The target is a nucleotidyltransferase domain-containing protein from Chloroflexota.

Target sequence: MNTVAHSMEEGHTADEFAPYIAGLVRRERARRRRMRQRATQALEAARAAADLLRRRYGATRVRLFGSVLHPERFHERSDVDLAVEGLAPQDYLSAWATVNGSGAEFEIDLVDPRDCSPYIWEAVEREGVEI

Starting nanobody, numbered sequentially along the chain: QVQLVETGGGLVQAGGSLRLSCAASGNVFAIKILGWYRQAPGKQRELVAAIDSSGNTAYADSVQGRFTISRDNAKNAVYLQMNSLTPEDTAVYFCNAKGAKHRYPGLEGDYWGQGTQVTVSS

Predicted complex (target, then binder):
Amino acid sequence: MNTVAHSMEEGHTADEFAPYIAGLVRRERARRRRMRQRATQALEAARAAADLLRRRYGATRVRLFGSVLHPERFHERSDVDLAVEGLAPQDYLSAWATVNGSGAEFEIDLVDPRDCSPYIWEAVEREGVEI
Amino acid sequence: QVQLVETGGGLVQAGGSLRLSCAASGNVFAIKILGWYRQAPGKQRELVAAIDSSGNTAYADSVQGRFTISRDNAKNAVYLQMNSLTPEDTAVYFCNAKGAKHRYPGLEGDYWGQGTQVTVSS
């Protein structure tokens, strides 16, 4: 006699899977909460970086763009993308190193409008948010 | 894809010097920033030094004046000369290569070597 077949005949299937389904839902809800909190933290980091870029490097315009503006695409490994104007070309690496200092939680990518693809620049012009 | 191979780690006395090397291979044309990071036990990985394709350099405050990053474009290699070492420099050192994902869509990448141990004894 198949013991598995007998157990299924007694209607245990739905009860057996309920804890599993609840666990999946709970994990997904927790993940979404973490990603929203992380996106908020990313915006705070972006604003702090923009202030530093203006204060220490003379940046004239700082715009946020990319995945941080689209929460459905933002994940744990997402960069914070900043388009930065007003820096001398030789200063971008130093500025990048400064904003990404020791212990930084988010990697901040700095885009120079004079040295980026037209595709990226069009995205910055269309969707970039002044910060 | 880009592969990075570090060499030059080891044990050295405080006050001593060590030179790390990292050879890059694969699609090296796409690399825009080469760098060294380090991670000590129980700490987050931190930037040590970086050099871009124009030869500009940047250093963490803790190593400024003691460490020198350089590159050899013909060999697709990056080097870290570490002088005046202290026990606080003890860490695993990682070579890193970053592409120009925002300059050349499809040429993305953030590539890491396996790391090389540097131990500075007092």

All structures and binding outcomes here are computed predictions, and none has been measured.

## CDR2 and CDR3 together

What does A58V + A100N + R103L do to the starting nanobody? It brings a predicted gain, so all three swaps enter the parent, the best design so far. In CDR2, valine extends alanine's contact with target L93 to S94 and A97 on the same helix. In CDR3, N100 hydrogen-bonds to the side chain and backbone of target D115, where alanine had no steady partner. L103 gives up arginine's salt bridge to D115 but stays against target C116. No single swap can take the credit.

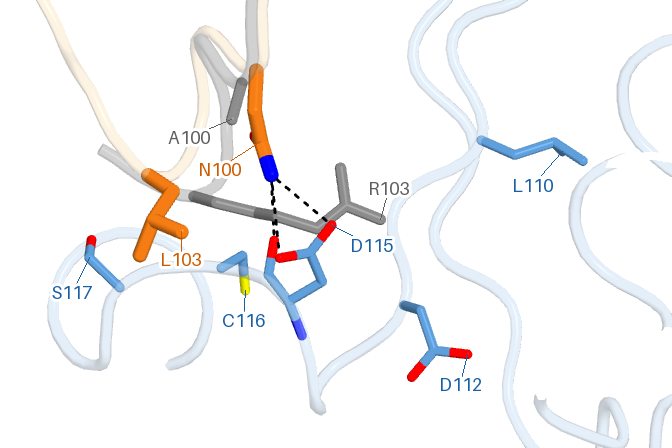
Binder swaps R103L and A100N near target D115, C116 and S117, with old side chains gray, new ones orange and target residues blue. Throughout, dashed lines are the polar contacts of just the one model drawn; a bond that most other predictions lack is treated as absent in the text.

## Longer side chains at the helix

How does I33M + V58L fare? It underperforms the parent in silico. In CDR1, methionine meets the same target residues as isoleucine, L93 and W96. L58 keeps target L93 but loses S94 and A97, suggesting that valine's compact branch fits this helix better.

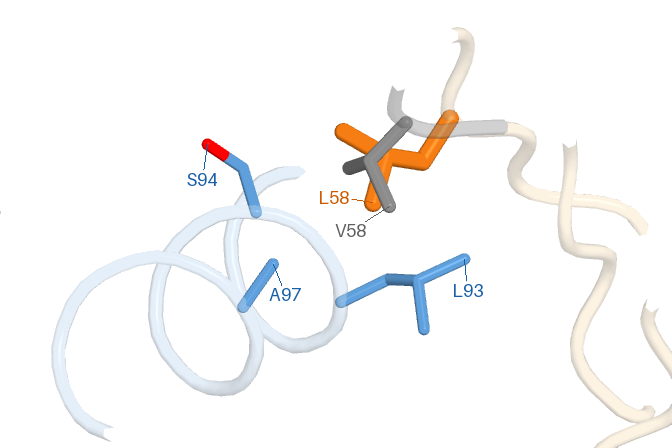
Binder swap V58L beside target L93, S94 and A97.

## Arginine and phenylalanine

Does K32R + L103F change anything? The calculation finds little difference, and the parent stays. CDR1's lysine contacts target Y92 and pairs with D115, whereas arginine pairs with target D109. F103 spreads from target C116 onto D115 and S117, while binder N100 loses its bonds to D115. The gains and losses may cancel.

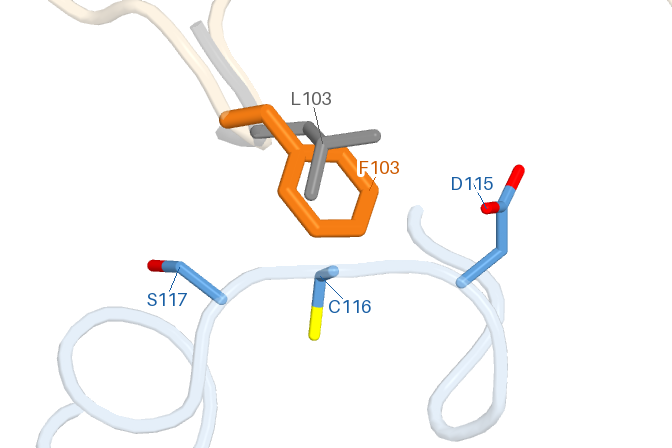
Binder swap L103F beside target D115, C116 and S117.

## Charges along CDR3

What follows from K98P + L103F + D110I? A predicted loss, with a shifted pose. P98 still touches target W96 but cannot keep lysine's salt bridge to E107. I110 replaces a like-charge encounter with target E107 by contact with D79 and E107. F103 has no steady partner, and binder N100 lets go of target D115. Proline's rigid backbone may reshape the loop, though it is not tested alone.

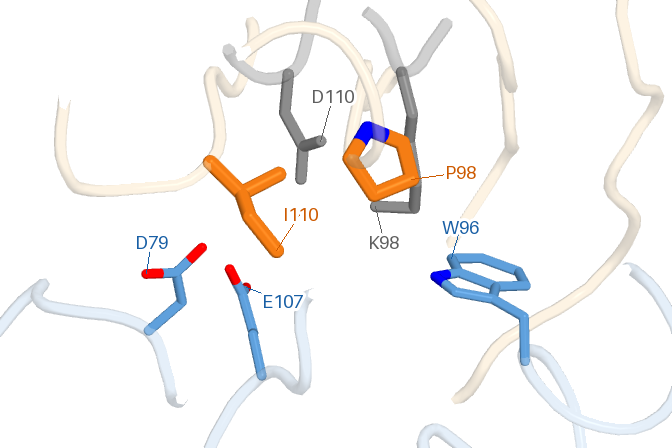
Binder swaps K98P and D110I near target D79, W96 and E107.

## Positions 98 and 102

Where does K98L + H102Y land? About level with the parent in silico, so it is not adopted. L98 retains target W96 without the E107 salt bridge, which therefore looks dispensable. Y102 keeps histidine's contacts with target F65, V111 and I120 and its backbone bond to S117, while its side chain hydrogen-bonds to D81 instead of D109. Either polar ring seems to suit this partly hydrophobic, partly acidic site.

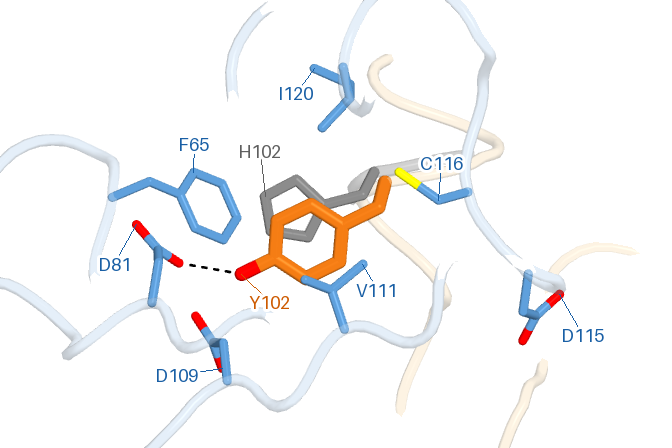
Binder swap H102Y among target F65, D81, D109, V111 and I120.

## Neighbors in CDR2

What happens with A50R + I51L? The calculation strongly disfavors it and cannot place the nanobody with confidence. In the parent, A50 grazes target L93 and W96, and I51 grazes L93. A long, charged arginine beside that hydrophobic surface is the likelier problem, but there are no reliable new contacts to confirm it.

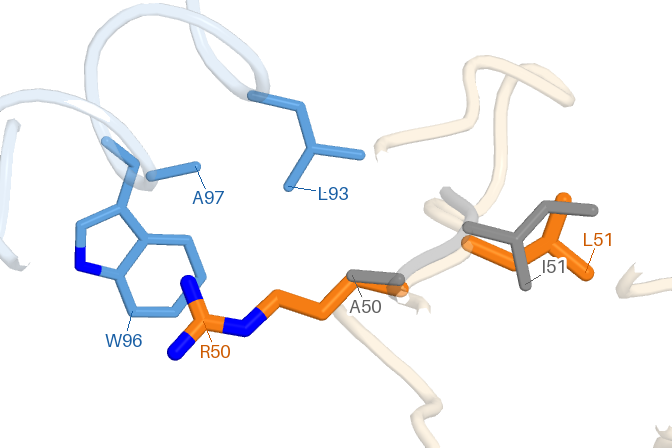
Binder swaps A50R and I51L near target L93, W96 and A97.

## Glycine and asparagine

And N56G + L103N? This mutant underperforms in silico. Glycine loses asparagine's light touch on target Q90. N103 keeps target C116 and adds hydrogen bonds to D115 and the S117 backbone, but binder N100 loses its bond to the D115 backbone and V58 loses target S94. New hydrogen bonds need not pay when existing contacts give way.

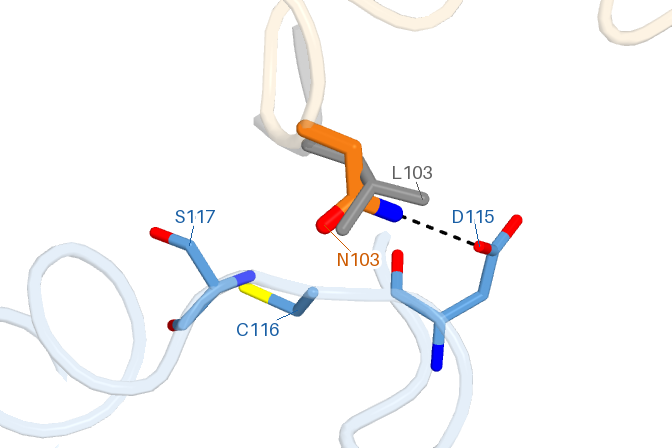
Binder swap L103N beside target D115, C116 and S117.

## Positions 56, 58 and 101

How does N56E + V58L + K101N compare? The result is a predicted loss. E56 sits more firmly against target Q90 than asparagine does, but L58 again loses S94 and A97. K101 forms salt bridges with target D79, D81 and D109, whereas neutral asparagine only brushes D109. Leaving that acidic cluster without its positive partner plausibly contributes.

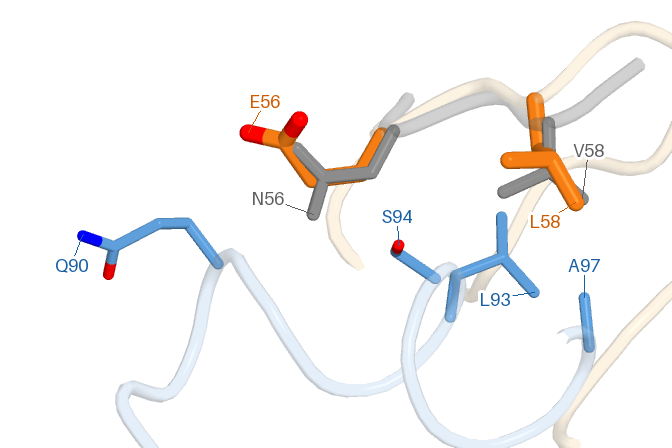
Binder swaps V58L and N56E along target Q90, L93, S94 and A97.

## Two asparagines

What comes of N56E + N100V? A large predicted loss. E56 again rests against target Q90. Valine's side chain cannot replace N100's hydrogen bonds to target D115 and finds no steady partner. Nearby, binder H102 loses target F65 and its bond to D109. N100 may help seat the loop, although N56E cannot be cleared of blame.

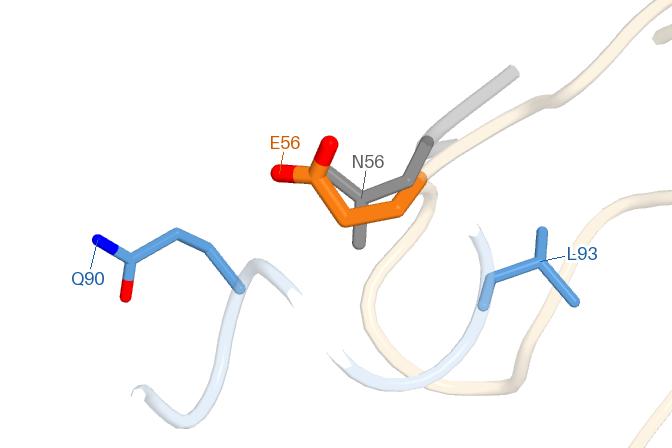
Binder swap N56E near target Q90 and L93.

## Positions 50 and 52

How is A50I + D52W received? It is heavily disfavored by the calculation, with no dependable binding arrangement. The parent's A50 lies close to target L93 and W96, and its D52 rests against L93. Both replacements are bulkier, so crowding is a reasonable guess even though they match the surface's hydrophobic character.

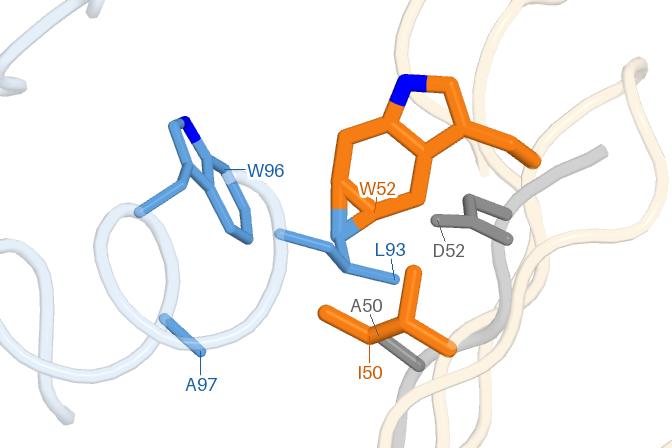
Binder swaps A50I and D52W near target L93, W96 and A97.

## Proline and tyrosine

What about T57P + K98Y? In silico it is roughly a tie, and the parent stands. CDR2's P57 skims target L93, as threonine does. Y98 keeps target W96 and trades the E107 salt bridge for hydrogen bonds to Y92, D109 and the L110 backbone. Meanwhile binder K32 loses its bond to target Y92, and N100 its bond to the D115 side chain, perhaps offsetting the additions.

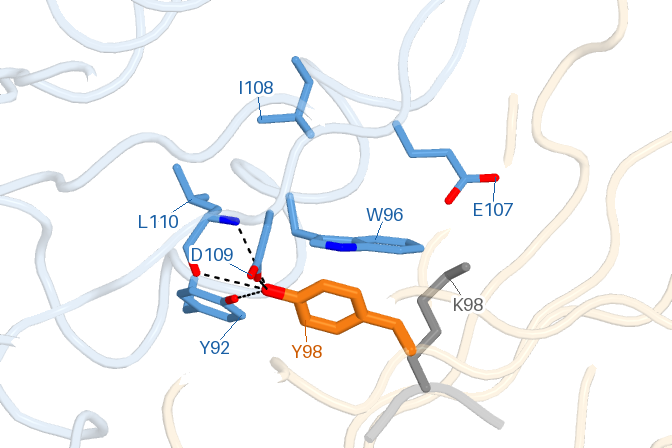
Binder swap K98Y among target Y92, W96, E107, D109 and L110.

## CDR1 and CDR2 together

What is the effect of K32S + D52Y + V58L? It underperforms badly in silico, and its placement is uncertain. Serine is short and uncharged, unlike the lysine that reaches target Y92 and D115, and V58L has already accompanied losses. As in the D52W mutant, a large ring replaces the aspartate beside target L93. That recurrence hints at limited room without proving it.

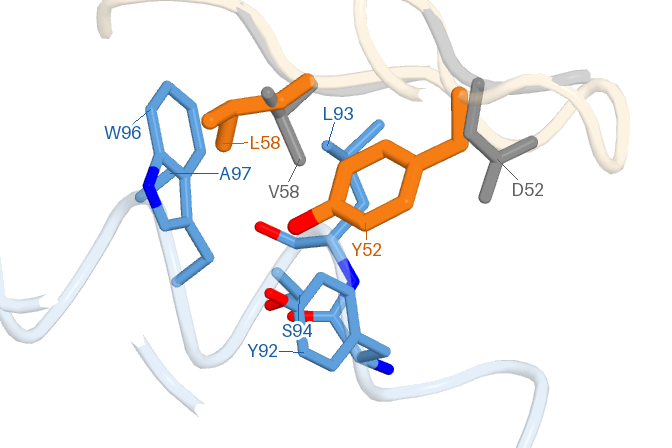
Binder swaps V58L and D52Y, laid onto the parent's pose, near target Y92, L93, S94, W96 and A97.

## Positions 98 and 103

Does K98Y + L103I move the prediction? Hardly, so neither swap is kept. Y98 again holds target W96 and exchanges the E107 salt bridge for bonds to D109 and the L110 backbone. I103 loses leucine's contact with target C116 and finds no steady replacement. Either that contact matters little or the tyrosine compensates.

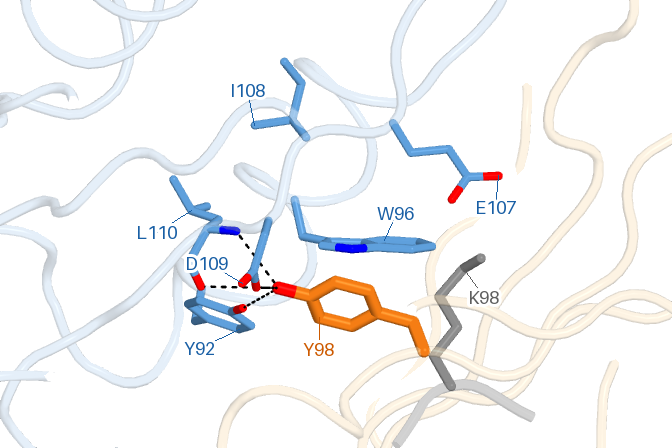
Binder swap K98Y near target W96, E107, D109 and L110.

## Positions 51 and 52

How does I51V + D52L turn out? The calculation puts it on a par with the parent, which remains. V51 grazes target L93 as isoleucine does, and L52 takes over aspartate's contact with L93. Position 52 thus seems not to need a charge, and the trouble with the aromatic mutants may lie in their size or their accompanying swaps.

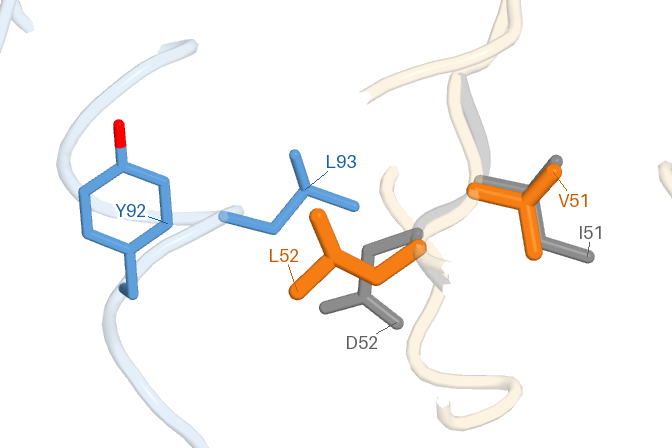
Binder swaps D52L and I51V near target Y92 and L93.

## Smaller and larger side chains

Where does I51G + V58F + K98R fall? There is no clear predicted change, and nothing is carried forward. G51 remains at the fringe of target L93, and R98 reproduces lysine's contacts with target W96 and E107. F58 loses target S94 but keeps L93 and A97. Leucine lost A97 too, so shape may matter more than size at position 58.

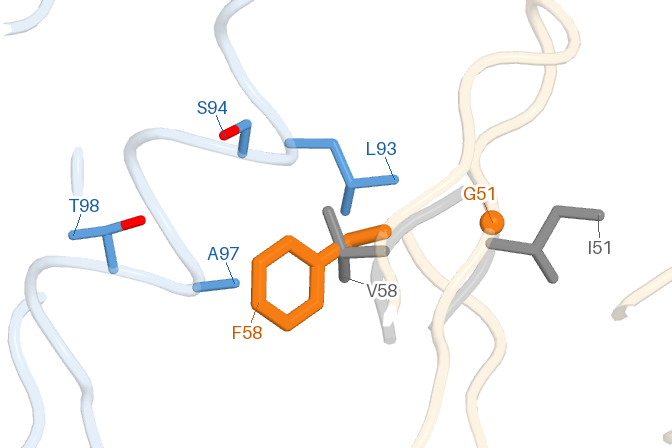
Binder swaps V58F and I51G near target L93, S94 and A97.

## Two leucines

What does I51L + G99L do? It outperforms the parent in silico, and both swaps are kept. Their own contacts do not explain why: position 51 still only skims target L93, and CDR3's position 99 still has no steady partner. Elsewhere, binder K32 leaves target Y92 and D115 for a salt bridge with D109 and a bond to the L110 backbone, while H102 adds a backbone hydrogen bond to target S117. Replacing glycine may stiffen CDR3, but that is an inference. The result also points to A50R as the problem in A50R + I51L.

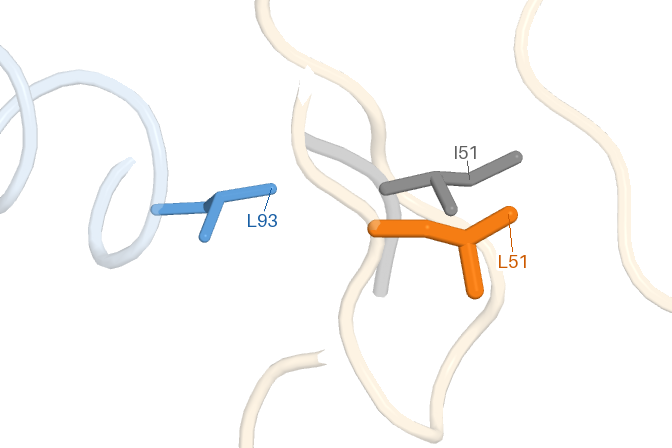
Binder swap I51L beside target L93.

## What the target wants

The best design overall carries I51L + A58V + G99L + A100N + R103L. It shows a large predicted gain over the start, with a confidently modelled interface.

Final nanobody: QVQLVETGGGLVQAGGSLRLSCAASGNVFAIKILGWYRQAPGKQRELVAALDSSGNTVYADSVQGRFTISRDNAKNAVYLQMNSLTPEDTAVYFCNAKLNKHLYPGLEGDYWGQGTQVTVSS

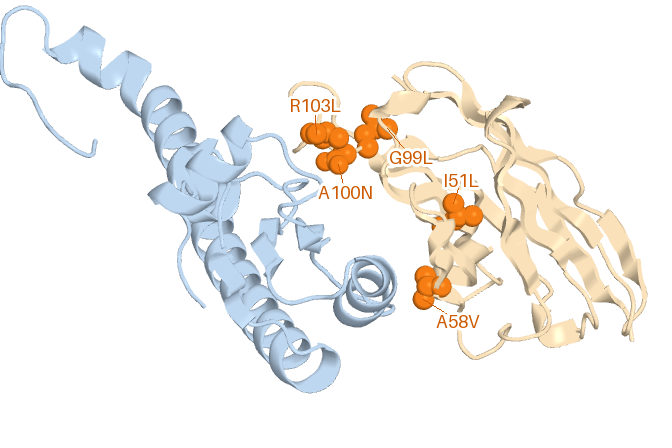
The final complex, with the target pale blue, the binder pale orange and side chains that differ from the start as orange spheres.

The predictions favor hydrophobic cover for the target helix bearing L93, W96 and A97, supplied by binder I33, framework L47 and V58. Binder position 50 seems best left small, and 52 accepts aspartate or leucine. Position 98 stays against target W96 and tolerates lysine, arginine, leucine or tyrosine.

At the target's acidic residues, the predictions favor positive charges and hydrogen-bond donors: binder K32 at D109, K101 at D79 and D81, and N100 at D115. Binder position 102 suits a polar ring, histidine or tyrosine, against target F65, V111 and I120. Leucine serves at binder 103 beside target C116, and leucines at 51 and 99 are favored as a pair.

The calculation disfavors mutants with bulk at binder 50, large rings at 52, leucine at 58, proline at 98, or replacements for N56, N100 or K101. Each of these swaps comes in combination with others, so they are cautions rather than isolated effects.